# Reviewing changes to a nanobody against a ribonuclease P protein

## The starting design

The starting design is a nanobody set against the protein component of ribonuclease P from a Syntrophomonadaceae bacterium. All structures and binding effects described here are computed, and none is measured.

Target sequence: MLDKDSRIRKNKDYQRIFQKSRWISGRWVTLHYRSGEGKRSRWGIVVSRRVGNAVVRNRVRRKIRVICAALDLRLTRKIDLIIVGKKGIDKADFWDLKADLEQICRRAQLIRERGKVEPEKKGTEHGK

Starting nanobody: EVQLVESGGGLVQAGGSLRLSCVASGIGASLEVAAWYRQPPGNERDWVATIAGRSTYYADSVKGRFTVSRDNAKNTLYLQMNSLEPEDTATYYCWDIENDIWGQGTLVTVSS

Computed backbone of the complex, before any changes:
């Protein structure tokens, strides 16, 4: 689950990300992304009322947050991201949504290749 | 199939105002999460404003001058543009983000 510091909440942060973001669409989501300015990557999630009632929308958001938490560990750099749910996302099961998010992050060159682990790199960004 | 049609562009003098409209039609048409972008001549497409539910977001260059709004009954997104400057000259595009559909654009020319 993404912690509070990894979530985008402020209006000005959404505006900053939209201002110069690139975007890429998958089957279930559209991803907006740009270089992060904070100490870590941050994720925003937008699920409209057309997706369903509050129960359905919260279920979709929770699926996305779980997937984002796993992808966050694989990001190659600090990135600020906004995920917009497309029409029909309530019908995507967890694994379909995960595959979609993963492939669009890979196409946007935000994560390394699946199944590849660099032996000498333990993911330490030392010096801070 | 969702389609977007922008209108309301034209030639206006600096300091003037225009209101752009984007009408969505087709099954599943919605502008709950939608945006305005603009492409100045010879430049890349720049973000202008986004509406997401009741939240609105604006690029720094247009904040205080432009207002994005939506009329759900008419499936129409609006961009009210006040205090126009020559730098606002661009083709303005409507984007239905949920359906990933763009309109054809409407040209706004602001003369000095």
């Amino acid at each position: 689950m993404l912690d509070k510091d990894s979530r985008i909440r402020k209006n000005k942060d959404y505006q900053r990300i939209f201002q110069k973001s690139r975007w890429i669409s998958g089957r279930w989501v559209t991803l907006h992304y740009r270089s992060g300015e904070g100490k870590r990557s941050r994720w925003g999630i937008v699920v409209s009322r057309r997706v369903g009632n509050a129960v359905v929308r919260n279920r979709v958001r929770r699926k996305i947050r779980v997937i984002c938490a796993a992808l966050d560990l694989r990001l190659t750099r600090k990135i600020d991201l906004i995920i917009v749910g497309k029409k029909g996302i309530d019908k995507a099961d967890f694994w379909d949504l995960k595959a979609d998010l993963e492939q669009i992050c890979r196409r946007a060159q935000l994560i390394r290749e699946r199944g590849k682990v660099e032996p000498e790199k333990k993911g330490t960004e030392h010096g801070k | 199939e969702v389609q977007l049609v922008e209108s309301g562009g034209g030639l206006v003098q600096a300091g003037g105002s225009l209101r752009l409209s984007c009408v969505a039609s087709g099954i599943g048409a919605s502008l709950e999460v939608a945006a305005w972008y603009r492409q100045p001549p010879g430049n890349e497409r720049d973000w202008v404003a986004t509406i997401a539910g009741r939240s609105t977001y604006y690029a720094d260059s247009v904040k205080g001058r432009f207002t994005v709004s939506r009329d759900n009954a008419k499936n129409t997104l609006y961009l009210q543009m006040n205090s126009l400057e020559p730098e606002d000259t661009a083709t303005y595009y409507c984007w239905d983000i949920e359906n990933d559909i763009w309109g054809q654009g409407t040209l706004v020319t602001v003369s000095s």

Residues are numbered sequentially along each chain, without an antibody numbering scheme.

The binder's CDR2 and nearby framework lie against a target helix. Binder Tyr57 packs on Asn11, Tyr14, Gln15 and Phe18, and binder Trp47 and Thr50 also meet Phe18. The target's strands receive Val33 from CDR1, along with Trp95 and Ile97 from CDR3. The CDR1 backbone hydrogen-bonds to target Arg50, while in CDR3, Glu98 bonds to target Ser48 and Lys87, and Asp100 to target Ser25.

Each round changes the binder and is compared with the running best, initially this design.

## Round 1: Glu98→Arg and Asp100→Glu

Once Glu98→Arg and Asp100→Glu are in the sequence, predicted affinity is far lower. These CDR3 positions originally bond to target Ser48, Lys87 and Ser25, but the variant has no reliable placement. Arginine may be repelled by the basic surroundings, though the effects of the two changes cannot be separated.

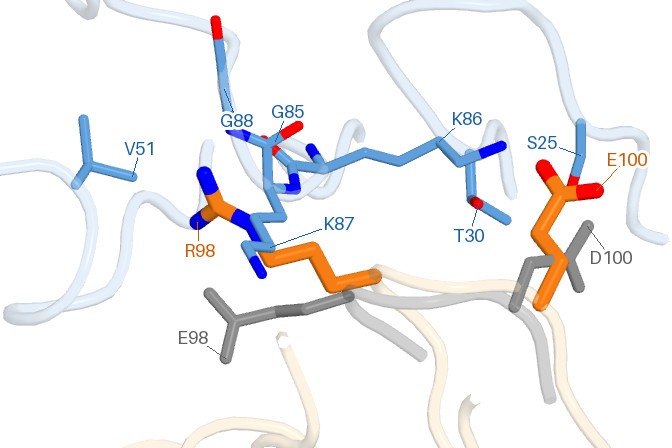
Glu98→Arg and Asp100→Glu on the earlier pose near target Ser25, Lys86 and Lys87, with old side chains gray, new ones orange and target residues blue. Here and below, any dashes link polar atoms that lie close in one sampled model; a bond that most other predictions lack is treated as absent in the text.

## Round 2: Glu98→Ala

In the Glu98→Ala variant, the modelled interaction is greatly weakened, and the binding arrangement becomes uncertain. Alanine could still offer a backbone bond to target Lys87, but it has neither a charge nor a group to reach Ser48. The glutamate side chain therefore appears to help anchor CDR3.

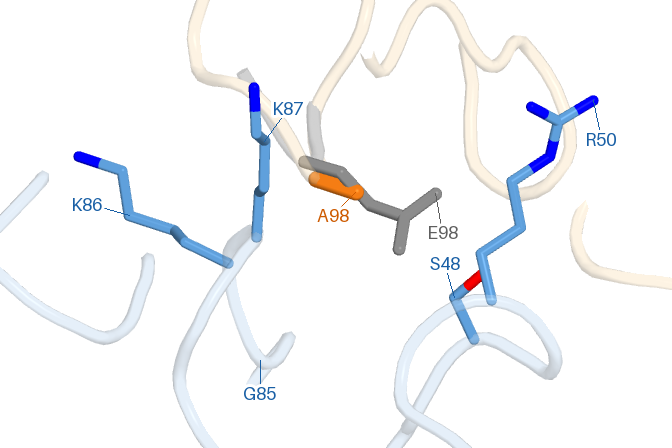
Glu98→Ala beside target Ser48, Arg50 and Lys87.

## Round 3: Thr50→Ile

Here Thr50→Ile sharply lowers predicted binding. The CDR2 threonine rests on target Phe18, whereas the isoleucine variant cannot be placed with confidence. A nonpolar group might seem suited to an aromatic neighbor, but the added bulk or missing hydroxyl may outweigh that.

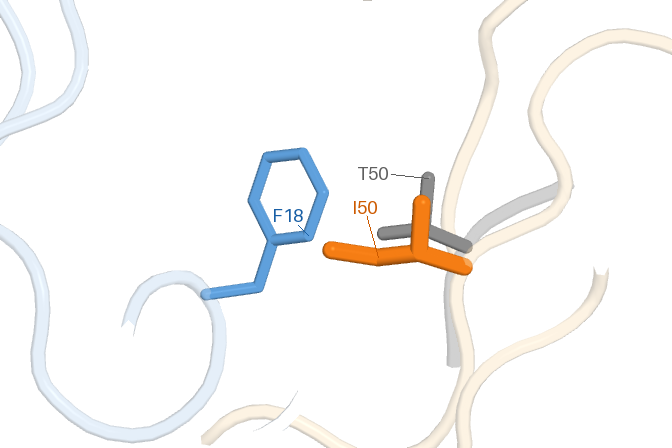
Thr50→Ile next to target Phe18.

## Round 4: Val33→Phe

Introduced into CDR1, Val33→Phe is a major setback for computed binding. Valine fits against target Val46 and Val84, and with phenylalanine no dependable pose emerges. The ring is probably too large for that space.

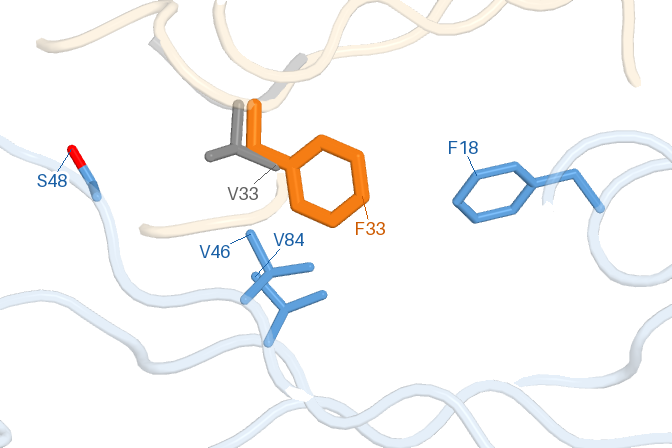
Val33→Phe among target Phe18, Val46 and Val84.

## Round 5: Thr50→Met

If you make Thr50→Met, predicted binding goes down, though less steeply than with isoleucine. The placement is again uncertain, leaving no clear successor to threonine's contact with target Phe18. Even a flexible side chain seems a poor substitute when it is larger and nonpolar.

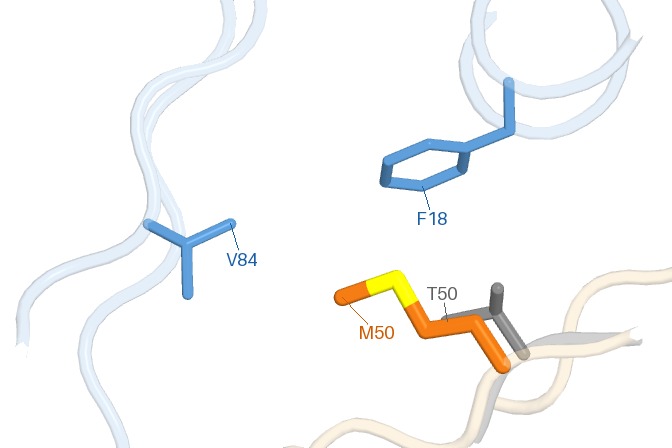
Thr50→Met near target Phe18 and Val84.

## Round 6: Asn99→Lys

With Asn99→Lys in the sequence, affinity is expected to be much lower. This CDR3 asparagine only grazes target Arg50 and Lys87, yet replacing it leaves the pose unresolved. Adding a positive charge beside those basic residues is the likely cause.

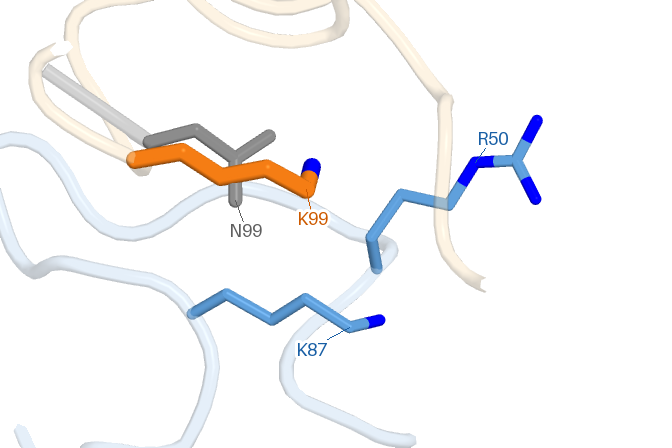
Asn99→Lys beside target Arg50 and Lys87.

## Round 7: Asp100→Phe

In the Asp100→Phe variant, the predicted interaction is roughly preserved. The hydrogen bond to target Ser25 gives way to packing on Trp23, Ser25 and Thr30, while binder Glu98 loses its backbone bond to Lys87. The gains and losses may cancel, and the starting design remains the running best.

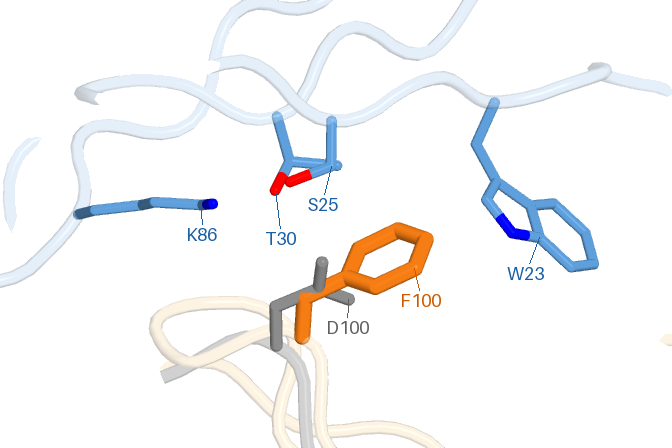
Asp100→Phe with target Trp23, Ser25, Thr30 and Lys86.

## Round 8: Ala52→Leu

Here Ala52→Leu raises predicted binding and is carried forward. In CDR2, alanine scarcely reaches target Val46, whereas leucine packs on both Val46 and Phe18, plausibly filling a hydrophobic gap.

Other contacts adjust. Binder Tyr57 gains a hydrogen bond to target Asn11 as Thr56 loses one, and Val33 loses its packing on Val46. Binder Lys63 and Asp100 now meet target Gln15 and Lys86, respectively.

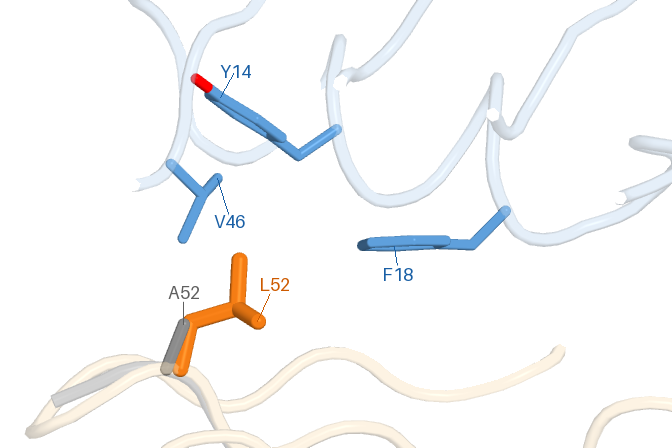
Ala52→Leu among target Tyr14, Phe18 and Val46.

## Round 9: Ala29→Glu

Introduced into this running best, Ala29→Glu is about neutral for modelled binding and is not kept. Like alanine, the CDR1 glutamate only brushes target Arg50. Elsewhere, binder Glu32 gains a salt bridge to target Arg49, Val33 packs on Val84 and Glu98 on Arg50, without a clear net benefit.

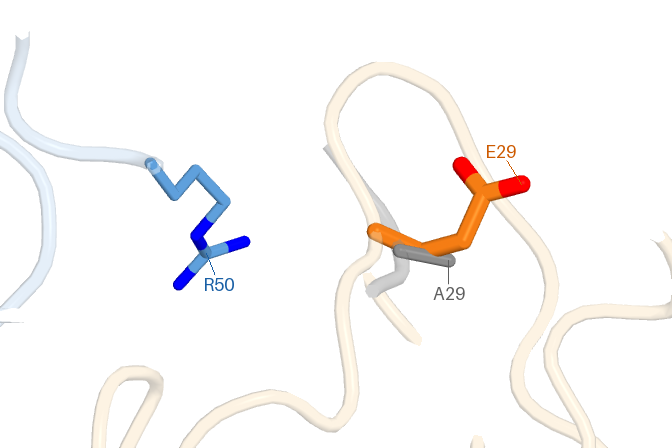
Ala29→Glu near target Arg50.

## Round 10: Tyr57→Phe

If you make Tyr57→Phe, computed binding stays about level, so the running best keeps tyrosine. Removing the hydroxyl in CDR2 costs the hydrogen bond to target Asn11, but the ring still packs on Asn11, Tyr14, Gln15 and Phe18. That packing seems to be this position's main contribution.

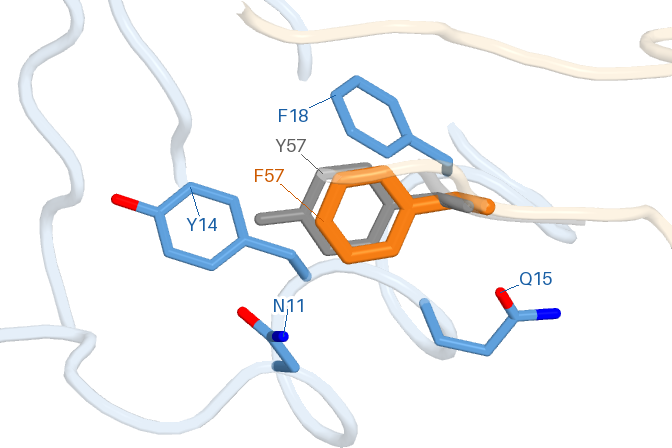
Tyr57→Phe against target Asn11, Tyr14, Gln15 and Phe18.

## Round 11: Glu32→Leu and Asn99→Asp

Once Glu32→Leu and Asn99→Asp are in place, predicted affinity is higher, and both join the running best. In CDR1, Leu32 packs on target Ser48, Arg49 and Arg50, which glutamate only skims. In CDR3, Asp99 replaces a faint contact with Lys87 by a salt bridge to Arg50. Binder Lys63 and Asp100 lose the packing gained in round 8.

Leucine can lie along the hydrocarbon stems of arginines while aspartate pairs with a charged tip. Either or both could account for the gain.

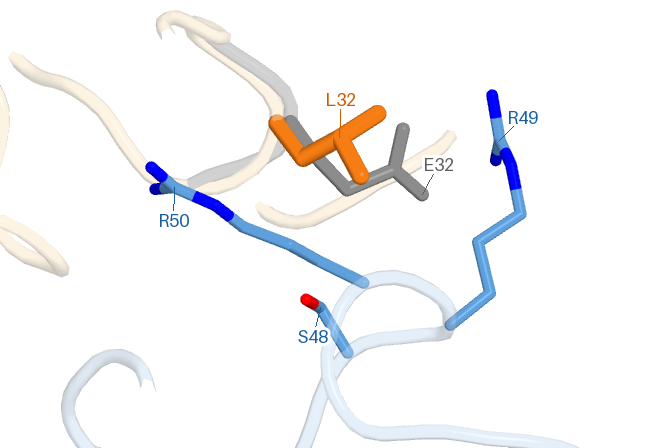
Glu32→Leu beside target Ser48, Arg49 and Arg50.

## Round 12: Ser30→Trp and Val33→Gln

With Ser30→Trp and Val33→Gln in CDR1, the modelled interaction is greatly weakened. Trp30 packs on target Arg49 and Arg50, and Gln33 on Val46 and Val84, where the old residues make only light contact in the running best. However, binder Leu52 loses Val46, and Asp60 loses a hydrogen bond to Gln15. A polar amide between valines may be costly, but tryptophan could also be responsible.

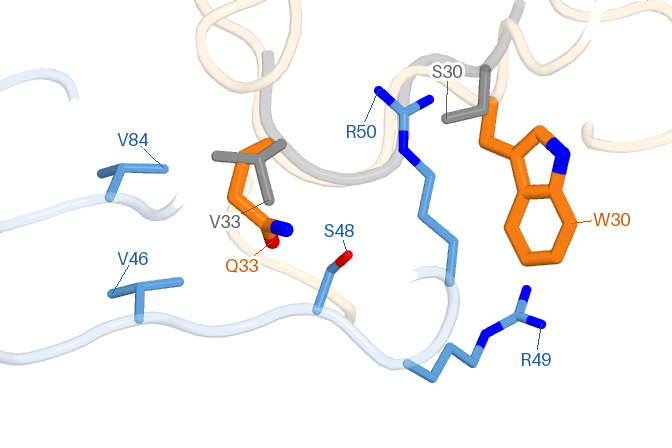
Ser30→Trp and Val33→Gln with target Val46, Arg49, Arg50 and Val84.

## Round 13: Leu52→Phe and Asp99→Arg

Here Leu52→Phe and Asp99→Arg lower predicted binding sharply. Phe52 keeps leucine's contacts with target Tyr14, Phe18 and Val46. Arg99 gives up the salt bridge and presses a positive charge against target Arg50 and Lys87, although binder Ser30 gains a backbone bond to Arg50. Repulsion would agree with round 6, but phenylalanine's share is unknown.

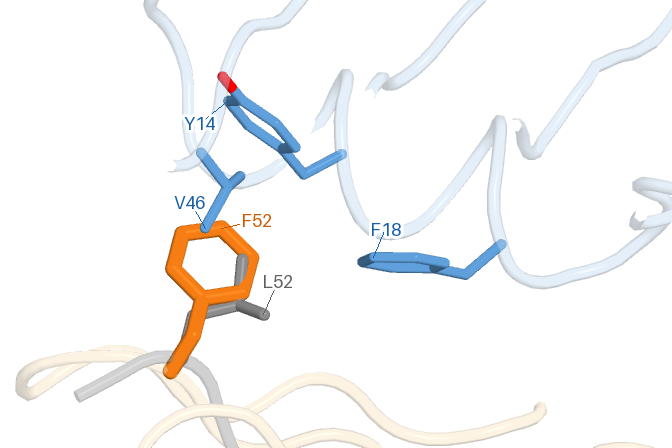
Leu52→Phe among target Tyr14, Phe18 and Val46.

## Round 14: Glu98→Ser

Introduced into CDR3, Glu98→Ser is a setback for predicted binding. Serine retains the backbone bond to target Lys87 and packing on Arg50, but loses the Ser48 hydrogen bond and the salt bridge that glutamate now makes to Arg50. Binder Leu52 and Asp60 also lose contacts, while Asp100 regains Lys86. Backbone pairing alone seems unable to replace the long acidic side chain.

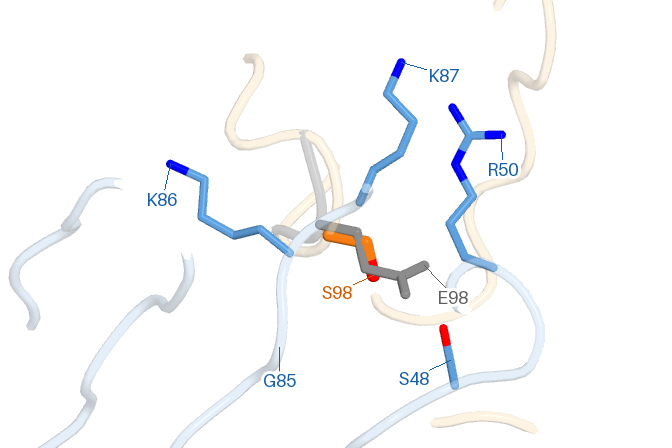
Glu98→Ser near target Ser48, Arg50 and Lys87.

## Round 15: Leu52→Ser and Tyr57→Phe

If you make Leu52→Ser and Tyr57→Phe in CDR2, modelled binding goes down. Phe57 keeps tyrosine's packing along the helix, but Ser52 gives up target Tyr14 and Phe18 and hardly reaches Val46. Since Tyr57→Phe alone is about neutral in round 10, the emptied hydrophobic space is the likelier explanation.

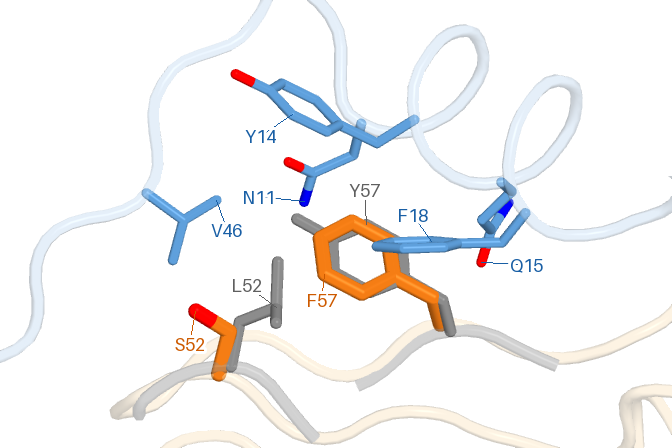
Leu52→Ser and Tyr57→Phe with target Asn11, Tyr14, Phe18 and Val46.

## Round 16: Glu98→Asp

Once Glu98→Asp is in the sequence, expected affinity is lower. Aspartate keeps the bonds to target Ser48 and Lys87, as well as the packing and salt bridge with Arg50, so the contacts do not explain the drop. The shorter side chain may make them with poorer geometry.

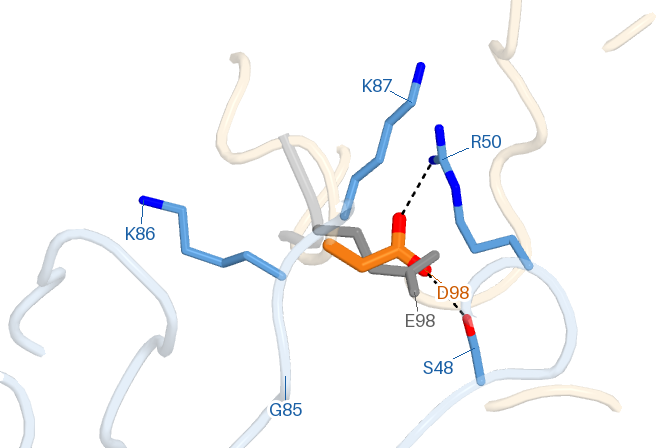
Glu98→Asp near target Ser48, Arg50 and Lys87.

## Round 17: Ala29→Glu

In this Ala29→Glu variant, the predicted interaction is strengthened, and the change is kept. Where alanine just grazes target Arg50, glutamate forms a salt bridge to Arg49 and a backbone bond to Arg50. Binder Gly28 loses its own bond to Arg50, and Asp100 packs on Lys86.

The same change is neutral in round 9, where binder Glu32 pairs with Arg49. With leucine now at position 32, Arg49 may be free for a new partner, so a neutral change can be worth retesting after its neighbors change.

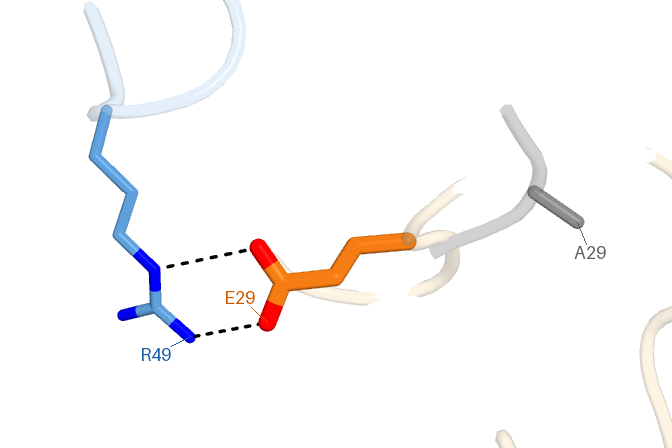
Ala29→Glu beside target Arg49, with the old binder laid onto the new pose.

## Round 18: Val33→Trp

Here Val33→Trp lowers computed binding and shifts the pose. Tryptophan packs on target Tyr14 and Phe18 in place of valine's partners, Val46 and Val84. Binder Trp47 and Thr50 lose Phe18, and Leu32 loses Arg50, which instead meets binder Val2, Ile27 and Ser30. As with phenylalanine, the ring seems too bulky for the original fit.

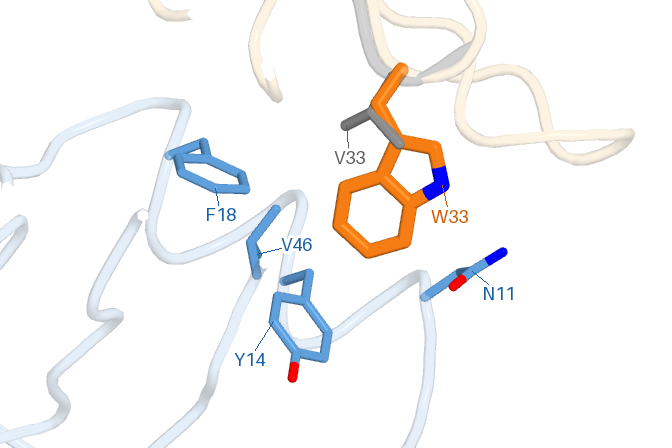
Val33→Trp near target Tyr14, Phe18 and Val46, with the old binder laid onto the new pose.

## Round 19: Leu52→Thr and Tyr57→Arg

Introduced together, Leu52→Thr and Tyr57→Arg are a severe setback for predicted binding, and no trustworthy pose is found. The original CDR2 pair covers target Asn11, Tyr14, Gln15, Phe18 and Val46. Shrinking the leucine and swapping the ring for a charge probably undermines this packing, though neither change is isolated.

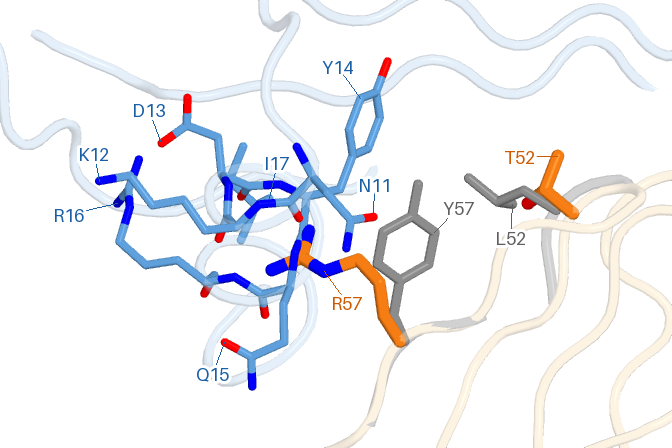
Leu52→Thr and Tyr57→Arg on the earlier pose, along the target from Asn11 to Ile17.

## The final design

The best design overall comes from round 17 and carries Ala29→Glu, Glu32→Leu, Ala52→Leu and Asn99→Asp. It is predicted to bind far better than the start, with moderate confidence in the modelled interface.

Final nanobody: EVQLVESGGGLVQAGGSLRLSCVASGIGESLLVAAWYRQPPGNERDWVATILGRSTYYADSVKGRFTVSRDNAKNTLYLQMNSLEPEDTATYYCWDIEDDIWGQGTLVTVSS

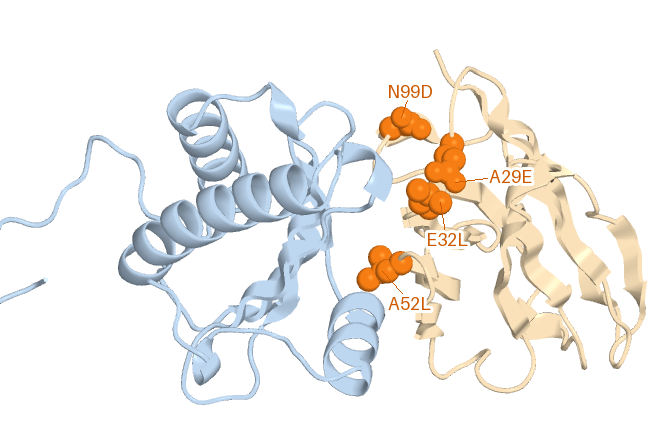
The whole final complex, with the target pale blue, the binder pale orange and side chains that differ from the start as orange spheres.

## What the predictions favor against this target

On the target's hydrophobic patch of Tyr14, Phe18, Val46 and Val84, the predictions favor carefully sized side chains: leucine at binder position 52, valine at 33 and threonine at 50. An aromatic ring at 57 suits the helix, with its hydroxyl apparently optional. Binder Trp47, Trp95, Ile97 and Trp102 supply further packing on the helix and strands, but their alternatives are untested.

Around the target's basic Arg49, Arg50, Lys86 and Lys87, the predictions favor acidic partners. Glutamate at binder position 98 outperforms every replacement tried, even aspartate. Asp99 and Leu32 help as a pair, and Glu29 helps once they are present. Position 100 tolerates either aspartate or phenylalanine in the starting design.

The predictions argue against positive charge at 99 and probably 98, large rings at 33, larger nonpolar residues at 50 and, less certainly, small polar residues at 52. Binder Arg70 remains close to target Arg49, a possible source of repulsion that no round tests.